# Reading the interface of a minibinder against a HAD family hydrolase

The starting design is an 86-residue minibinder that lays three helices against its target, a HAD family hydrolase from Corynebacterium, while its first strand and the following loop reach toward the target's strands.

Target sequence: MPEERAMELFQVYLKHYADSWRAYPDAVDALRRALATSATVGIFTNGAQDLQKDKLVRTGLWDDRLVMFATAQLGAAKPQPASYAAVLERLALPAESVLVIGDSLRNDVLGSRAAGMHAIHLDRTGAGEVASLREIEFA

Starting binder: MKVEGEVIVSPADKKGQQILFNVLKDASAEELRYIFKFGYEEFYEKGEISDYAFFLKILKRVAKSMEEDPAFREVIKIVEDAQRRL

Computed backbone of the complex, before any changes:
């Protein structure tokens, strides 16, 4: 009985969790600007492709031109070096031509830089290199 | 070519976090231990680390709301141990 009710509560949690996802307003603008360039625009995320893509679809951020680099499909998670190497292999690009923008200092910034990529630390509280994706210029 | 990092989808704002808290707030300590196990299976084992971290935050908040009960203090300990392993 306790396990059964716990499962029922957990299912309700999962439903409300998904319903709570919101796109940041600066992310909508940034994706539009990035997609207007000739660059490949990717989403590099720890997790499974289906769930992480579903977040983008439900929040209105998804665009068919986006490329998903979900680490469950890459075979290694950030900050493992293999995760960045897998992204570079799929892009067939030198690391120095890649820019990663993320909020995790460890996973998005330090890990990417150790792999030879450029990275910008976004922290909307102001503790990072930028406080908004609006501060980033796309070529 | 450029590869953009994660475009951040907020897991929940304060209103959403309160809704999630309210879903779990009446669970017994035993039920919370099962929910902890379910979240580990659904998120951590599937590689959904950010979703797991968020889940642990909510679960801890629920258990702390009842921390005068020793059974809930044990749940807090379990959750805090899991948080340290991330």
């Amino acid at each position: 009985m306790p396990e059964e009710r716990a499962m029922e509560l957990f299912q309700v949690y999962l439903k409300h969790y998904a319903d709570s996802w919101r796109a940041y307003p600066d992310a909508v603008d940034a994706l539009r600007r990035a997609l207007a360039t000739s660059a490949t625009v990717g989403i590099f995320t720890n997790g499974a492709q289906d769930l992480q893509k579903d977040k983008l679809v439900r929040t209105g951020l998804w665009d068919d031109r986006l490329v998903m680099f979900a680490t469950a499909q890459l075979g290694a998670a950030k900050p493992q070096p293999a995760s960045y190497a897998a992204v570079l292999e799929r892009l067939a690009l030198p690391a120095e031509s890649v820019l990663v923008i993320g909020d995790s200092l460890r996973n998005d910034v330090l890990g990417s830089r150790a792999a030879g990529m450029h990275a910008i630390h976004l922290d909307r509280t102001g503790a990072g290199e930028v406080a908004s994706l609006r501060e980033i210029e796309f070529a | 070519m450029k590869v953009e990092g994660e475009v951040i989808v907020s897991p929940a704002d304060k209103k959403g976090q309160q809704i999630l808290f309210n879903v779990l707030k009446d669970a017994s300590a035993e039920e919370l231990r099962y929910i902890f196990k379910f979240g580990y299976e659904e998120f951590y084992e599937k590689g959904e680390i950010s979703d797991y971290a968020f889940f642990l935050k909510i679960l801890k908040r629920v258990a702390k709301s009842m921390e005068e009960d020793p059974a809930f203090r044990e749940v807090i300990k379990i959750v805090e141990d899991a948080q340290r392993r991330l």

The binder's helices mainly cover the target helix bearing Phe10, Tyr13 and Tyr17. All structures and binding outcomes here come from computer modelling, with nothing measured in the laboratory. Each candidate is made from, and compared with, the best design so far.

## Met1 to Tyr and Asp51 to Ile

Binder Met1 rests on target Thr40, while Asp51 hydrogen-bonds to target Tyr17 and Gln52 and forms a salt bridge with Lys55. What do tyrosine and isoleucine do here?

Prediction: Binding is about unchanged. Ile51 trades its polar bonds for nonpolar contact, while Tyr1 makes backbone hydrogen bonds with target Thr40 and Leu99. These, and new backbone bonds to target Asn46, may offset the loss.

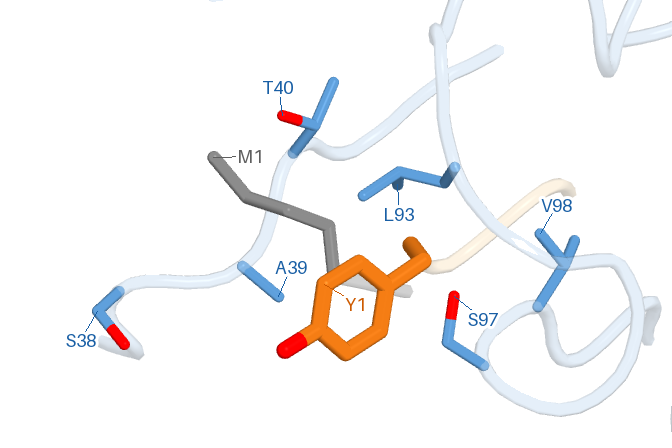
Met1 to Tyr near target Thr40, Leu93 and Ser97, with the old side chain gray, the new one orange and target residues blue. Here and below, any dashes link polar atoms that lie close in one sampled model; some don't hold up in repeat predictions, and the text doesn't count them.

## Glu4 to Asn and Pro11 to Met

Binder Glu4 only grazes the target's strands, and Pro11 meets target Tyr17 and Ser20. Do these swaps matter?

Prediction: The candidate binds about as before. Asn4 hydrogen-bonds to target Ile101 and Asp108 without evident benefit, and Met11 keeps proline's partners.

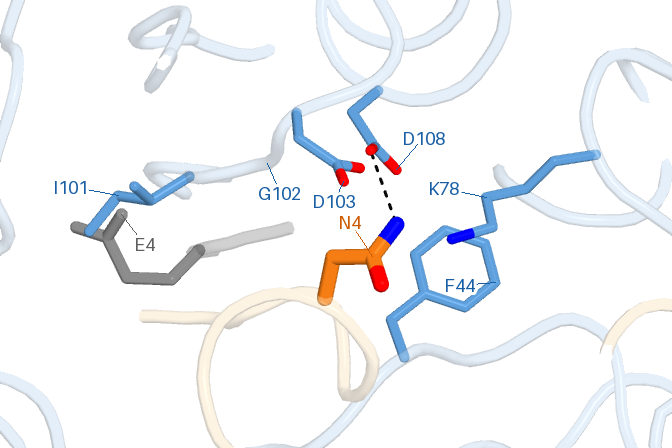
Glu4 to Asn near target Lys78, Ile101 and Asp108.

## Val7 to Phe

Binder Val7, in a loop, scarcely reaches target Ala27. What does an aromatic ring change?

Prediction: Affinity stays level. Phe7 lies against target Ile101, Leu122 and their neighbours, and its backbone bonds to Arg124. Added contact need not improve predicted binding.

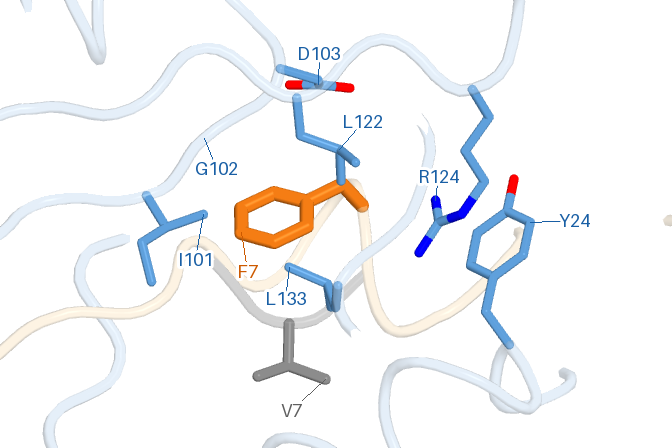
Val7 to Phe beside target Ile101, Leu122 and Arg124.

## Val7 to Leu and Phe38 to Trp

Suppose the same loosely held Val7 becomes leucine, while binder Phe38, on target Ala6, Met7 and Phe10, grows to tryptophan. What follows?

Prediction: This is a comparable binder. Leu7 sits much as Phe7 does, and Trp38 adds target Glu3, but binder Glu42 and Phe43 lose helix contacts, perhaps cancelling any gain.

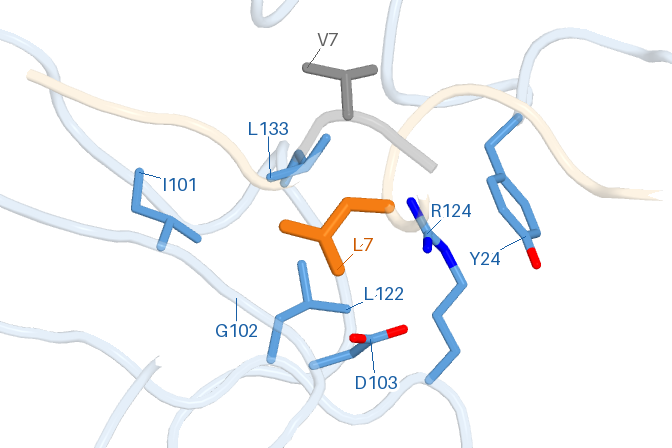
Val7 to Leu near target Ile101, Asp103 and Leu122.

## Gly5 to Arg

Binder Gly5 brushes target Ile43 and Phe44. How does a long, positive side chain fare?

Prediction: Binding hardly shifts. Arg5 hydrogen-bonds to target Gln52 but approaches the positive Lys55, so attraction and repulsion may balance.

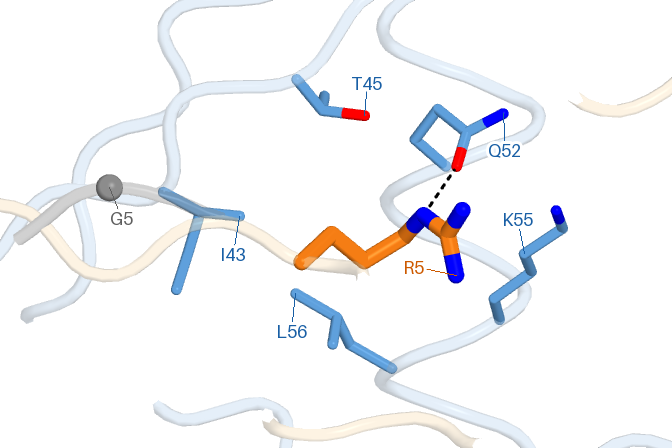
Gly5 to Arg beside target Gln52 and Lys55.

## Glu48 to Tyr and Asp51 to Ala

Both binder acids hydrogen-bond to target Gln52. Glu48 also bonds to the target's Ala48 backbone, and Asp51 to its Tyr17 and Lys55. What happens with uncharged replacements?

Prediction: The candidate is predicted to bind more weakly. Both new residues still touch the target, but those polar bonds disappear. That is the likely cost, though neither swap is isolated.

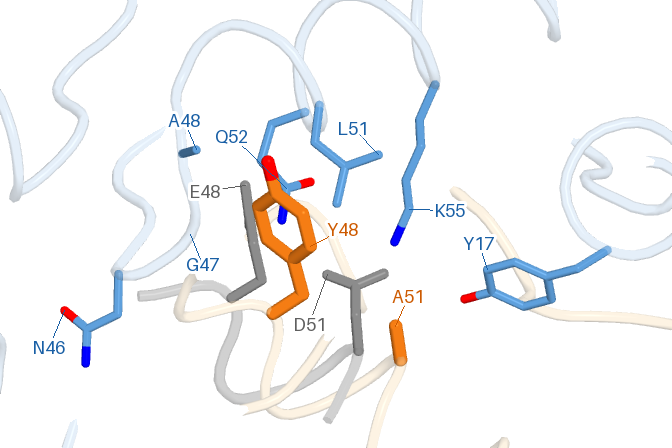
Glu48 to Tyr and Asp51 to Ala around target Tyr17, Gln52 and Lys55.

## Ile35 to Ser

In the binder's second helix, Ile35 leans on target Ala6 and Leu9. What if it becomes small and polar?

Prediction: There is little change in binding. Ser35 keeps only a faint contact with target Ala6, suggesting that this position contributes little or that new contacts from the binder's first strand compensate.

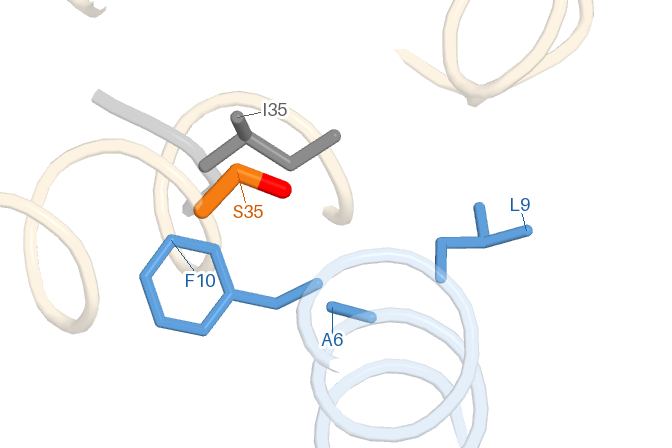
Ile35 to Ser facing target Ala6, Leu9 and Phe10.

## Val7 to Ala and Ser10 to Glu

Binder Val7 skims target Ala27, while Ser10 touches target Tyr24 and shares a backbone bond with Arg22. What comes of changing both loop residues?

Prediction: This candidate is predicted to bind far more tightly and becomes the best design so far. Glu10 keeps serine's contacts, Ala7's backbone bonds to target Arg124, and binder Ile49 and Ser50 gain backbone bonds with target Asn46. Such bonds also appear in earlier, neutral candidates, so the contacts do not explain the size of the gain, and neither swap can claim it alone.

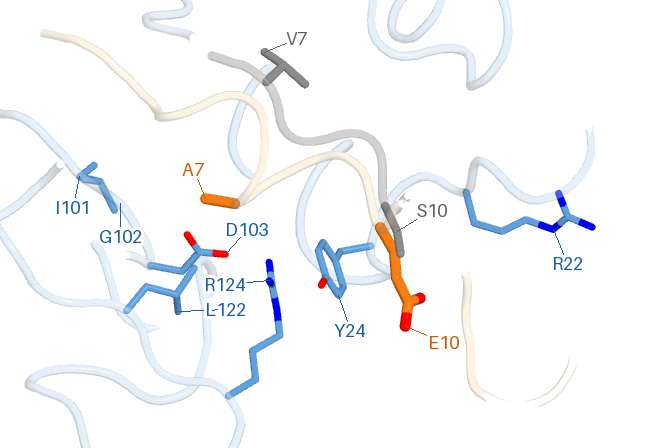
Val7 to Ala and Ser10 to Glu near target Arg22, Tyr24 and Arg124.

## Ile35 to Leu

With Ala7 and Glu10 carried forward, binder Ile35 still meets target Ala6 and Leu9. Does its branching matter?

Prediction: Leucine gives a similar binder. It also reaches target Phe10, and the position again appears tolerant.

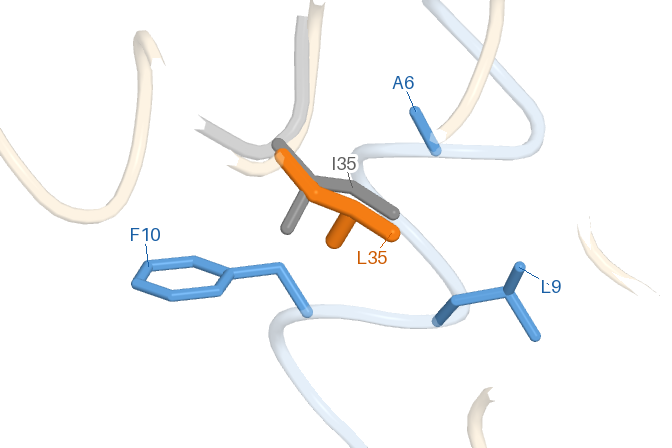
Ile35 to Leu against target Ala6, Leu9 and Phe10.

## Glu30 to Ser and Asp51 to Ala

Binder Glu30 touches target Pro2, and Asp51 links target Tyr17, Gln52 and Lys55. What does shortening both do?

Prediction: The result is a far poorer predicted binder. Ser30 nearly loses target Pro2, Ala51 merely rests on target Tyr17, and binder Ile49 lets go of target Asn46. Losing aspartate's bonds is a plausible cause, though Ser30 may contribute.

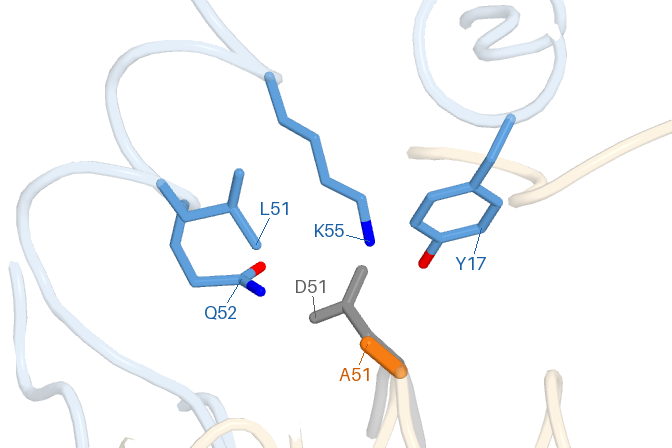
Asp51 to Ala beside target Tyr17, Gln52 and Lys55.

## Ile35 to Val and Phe54 to Val

Binder Ile35 covers target Ala6 and Leu9, and Phe54 sits against target Tyr17. How do two valines compare?

Prediction: They are predicted to make the design bind more weakly. Val35 loses target Leu9, while Val54 still reaches Tyr17. Since position 35 accepts serine in the starting design, the missing ring at 54 is the likelier cause, though it is not tested alone.

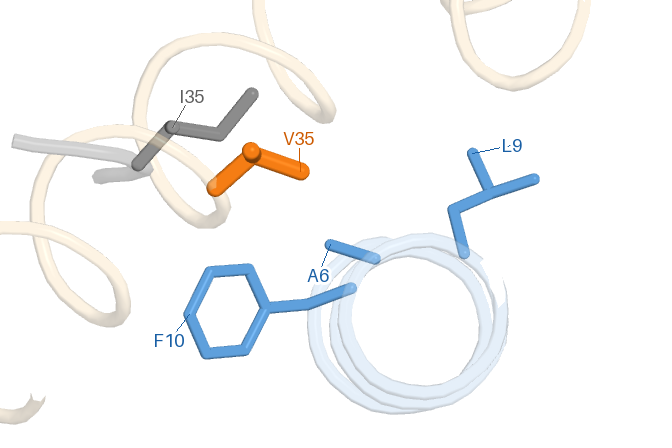
Ile35 to Val near target Ala6, Leu9 and Phe10.

## Asp26 to Glu and Ile58 to Leu

Binder Asp26 lies just within reach of target Arg5, and Ile58 contacts target Tyr13. Do two conservative swaps register?

Prediction: Binding remains much the same. Glu26's backbone bonds to target Arg5 and Leu58 stays on Tyr13, so similar chemistry seems to do a similar job.

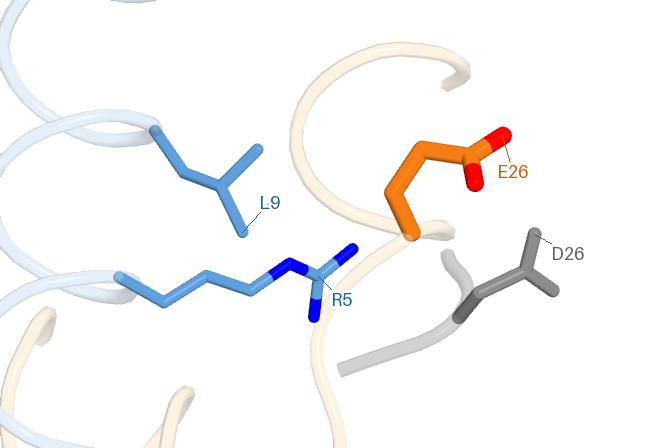
Asp26 to Glu near target Arg5 and Leu9.

## Asp51 to Trp

Asp51, in the binder's third helix, bonds to target Tyr17, Gln52 and Lys55. What does a large ring do there?

Prediction: The candidate is predicted to bind far more weakly. Trp51 touches those same target residues plus Trp21 and Leu51, but makes none of the polar bonds, and neighbouring backbone bonds to target Asn46 vanish. This single swap suggests that the site prefers a compact acid, able to accept hydrogen bonds and pair with lysine.

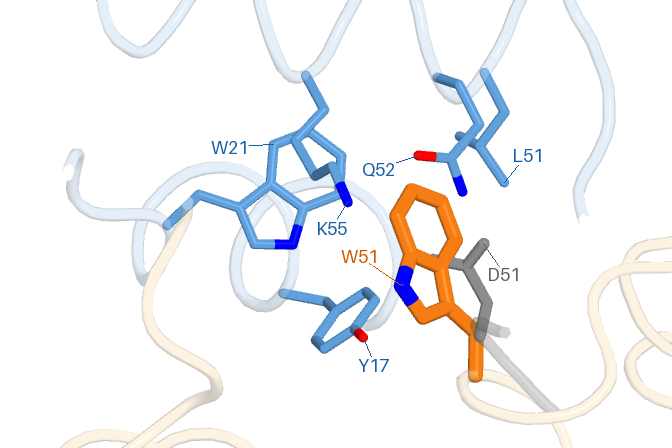
Asp51 to Trp among target Tyr17, Trp21, Gln52 and Lys55.

## Glu4 to Asn

In the best design so far, binder Glu4 forms a salt bridge with target Lys78 and a backbone bond with Ile101, close to the acidic Asp103 and Asp108. How does asparagine fare in this setting?

Prediction: It makes a poorer predicted binder. Asn4 hydrogen-bonds to both aspartates, but this may not repay the lost salt bridge and binder Ile49's lost hold on target Asn46. The same swap is neutral alongside Met11 in the starting design, so context appears to matter.

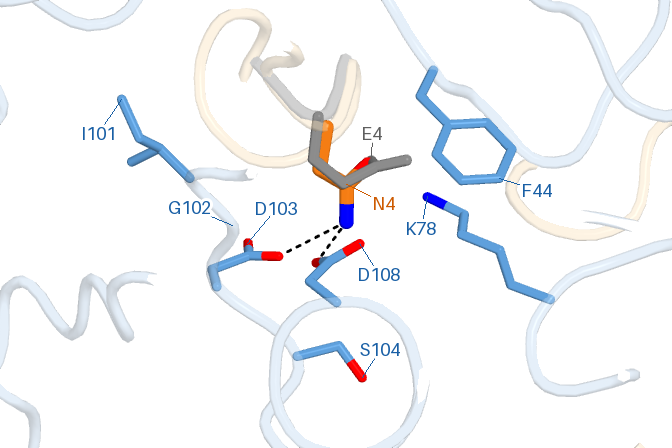
Glu4 to Asn among target Lys78, Asp103 and Asp108.

## Glu48 to Ala and Ile49 to Tyr

Binder Glu48 hydrogen-bonds to target Ala48 and Gln52, and Ile49 pairs its backbone with target Asn46. What if one shrinks and the other grows?

Prediction: Affinity is roughly unaltered. Ala48 of the binder loses its bonds, while Tyr49 keeps the backbone pairing and reaches target Thr71 and Ala77, possibly compensating.

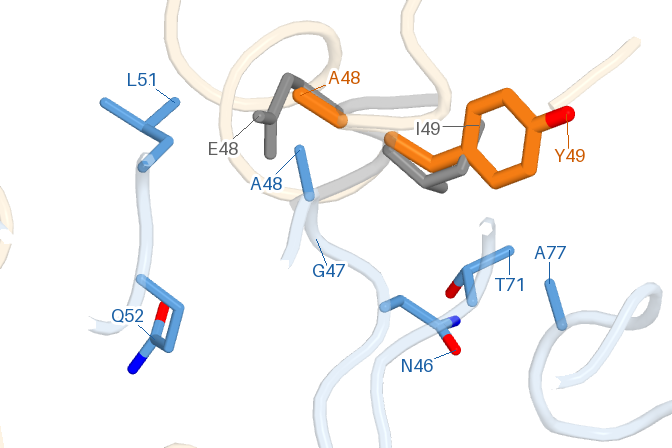
Glu48 to Ala and Ile49 to Tyr near target Asn46, Gln52, Thr71 and Ala77.

## Glu4 to Phe

Binder Glu4 pairs with target Lys78 while sitting near Asp103 and Asp108. What happens when it becomes nonpolar?

Prediction: This is a better predicted binder, and Phe4 is carried forward. The ring occupies a different site, among target Leu31, Ala34, Val41, Ile101 and Phe138, and its backbone pairs with target Gly42 and Phe44. Hydrophobic burial and strand pairing probably outweigh the lost salt bridge.

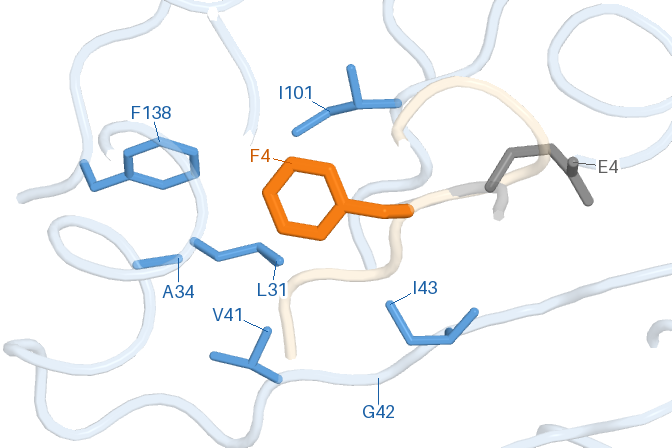
Glu4 to Phe among target Leu31, Val41, Ile101 and Phe138.

## Phe43 to Trp and Glu48 to Trp

Binder Phe43 lies on target Phe10, Leu14 and Tyr17, and Glu48 bonds to target Ala48 and Gln52. What do two tryptophans bring?

Prediction: The design is predicted to bind far more weakly. Trp43 adds target Tyr13, but Trp48 lacks glutamate's hydrogen bonds, and binder Ile49 loses its backbone bond to target Asn46. Since a neutral candidate also lacks Glu48, excess bulk at either position may be responsible.

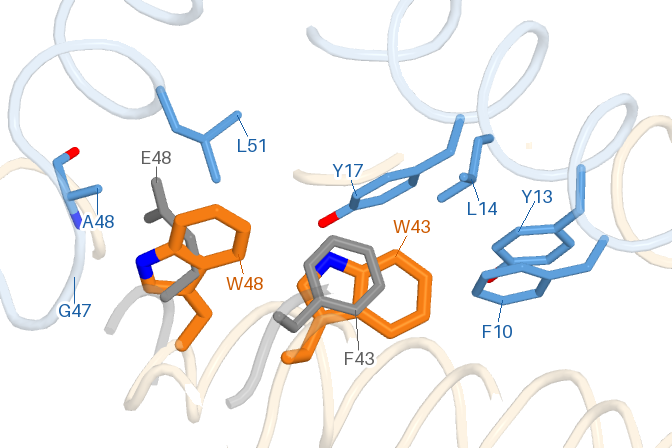
Phe43 to Trp and Glu48 to Trp near target Phe10, Tyr17, Ala48 and Leu51.

## Ala7 to Val and Leu24 to Phe

Binder Ala7 touches target Gly102 and Asp103 and bonds through its backbone to Arg124, while Leu24 meets target Tyr13. What does enlarging both do?

Prediction: The candidate is predicted to bind more tightly, and both swaps are kept. Val7 retains alanine's contacts, while Phe24 spans target Leu9 and Tyr13. Fuller coverage of that helix is a plausible reason, although the swaps are not separated.

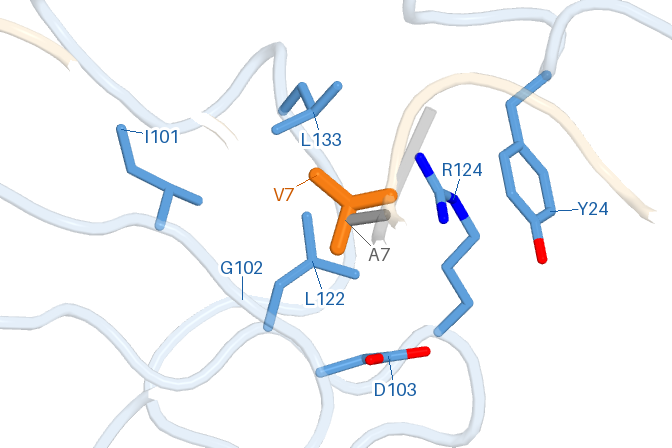
Ala7 to Val beside target Gly102, Asp103 and Arg124.

## What this target wants from a binder

That last candidate is the best overall and a far better predicted binder than the start. It carries Phe4, Glu10 and Phe24, with position 7 back at valine.

Final binder: MKVFGEVIVEPADKKGQQILFNVFKDASAEELRYIFKFGYEEFYEKGEISDYAFFLKILKRVAKSMEEDPAFREVIKIVEDAQRRL

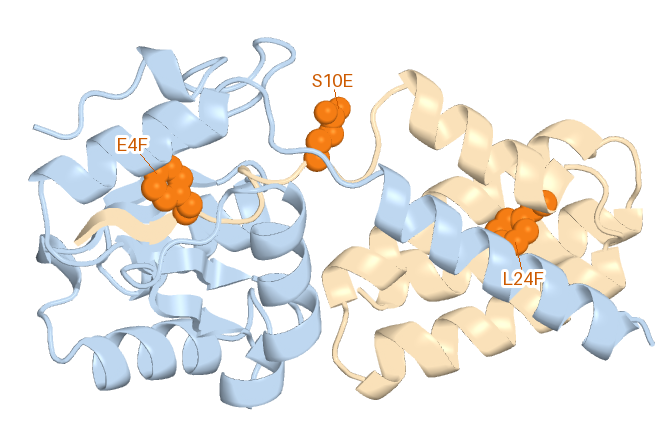
The final complex, with the target pale blue, the binder pale orange and side chains that differ from the start as orange spheres.

The predictions favor a first strand that pairs with the target's strands and buries a hydrophobic ring at binder position 4. They also favor a nonpolar face, including binder Phe24, Phe43 and Phe54, along the target helix from Leu9 to Tyr17. Binder Glu10 accompanies the large gain, though its own role is unresolved, while positions 7 and 35 accept varied side chains.

At the polar patch of target Tyr17, Gln52 and Lys55, the predictions favor a small acid at binder position 51, with the backbone of positions 49 and 50 bonded to target Asn46. They argue against tryptophan at 51 and against the tested pairs that put alanine there, tryptophans at 43 and 48, or valines at 35 and 54. Added bulk appears most useful where it meets hydrophobic surface and leaves this polar network intact.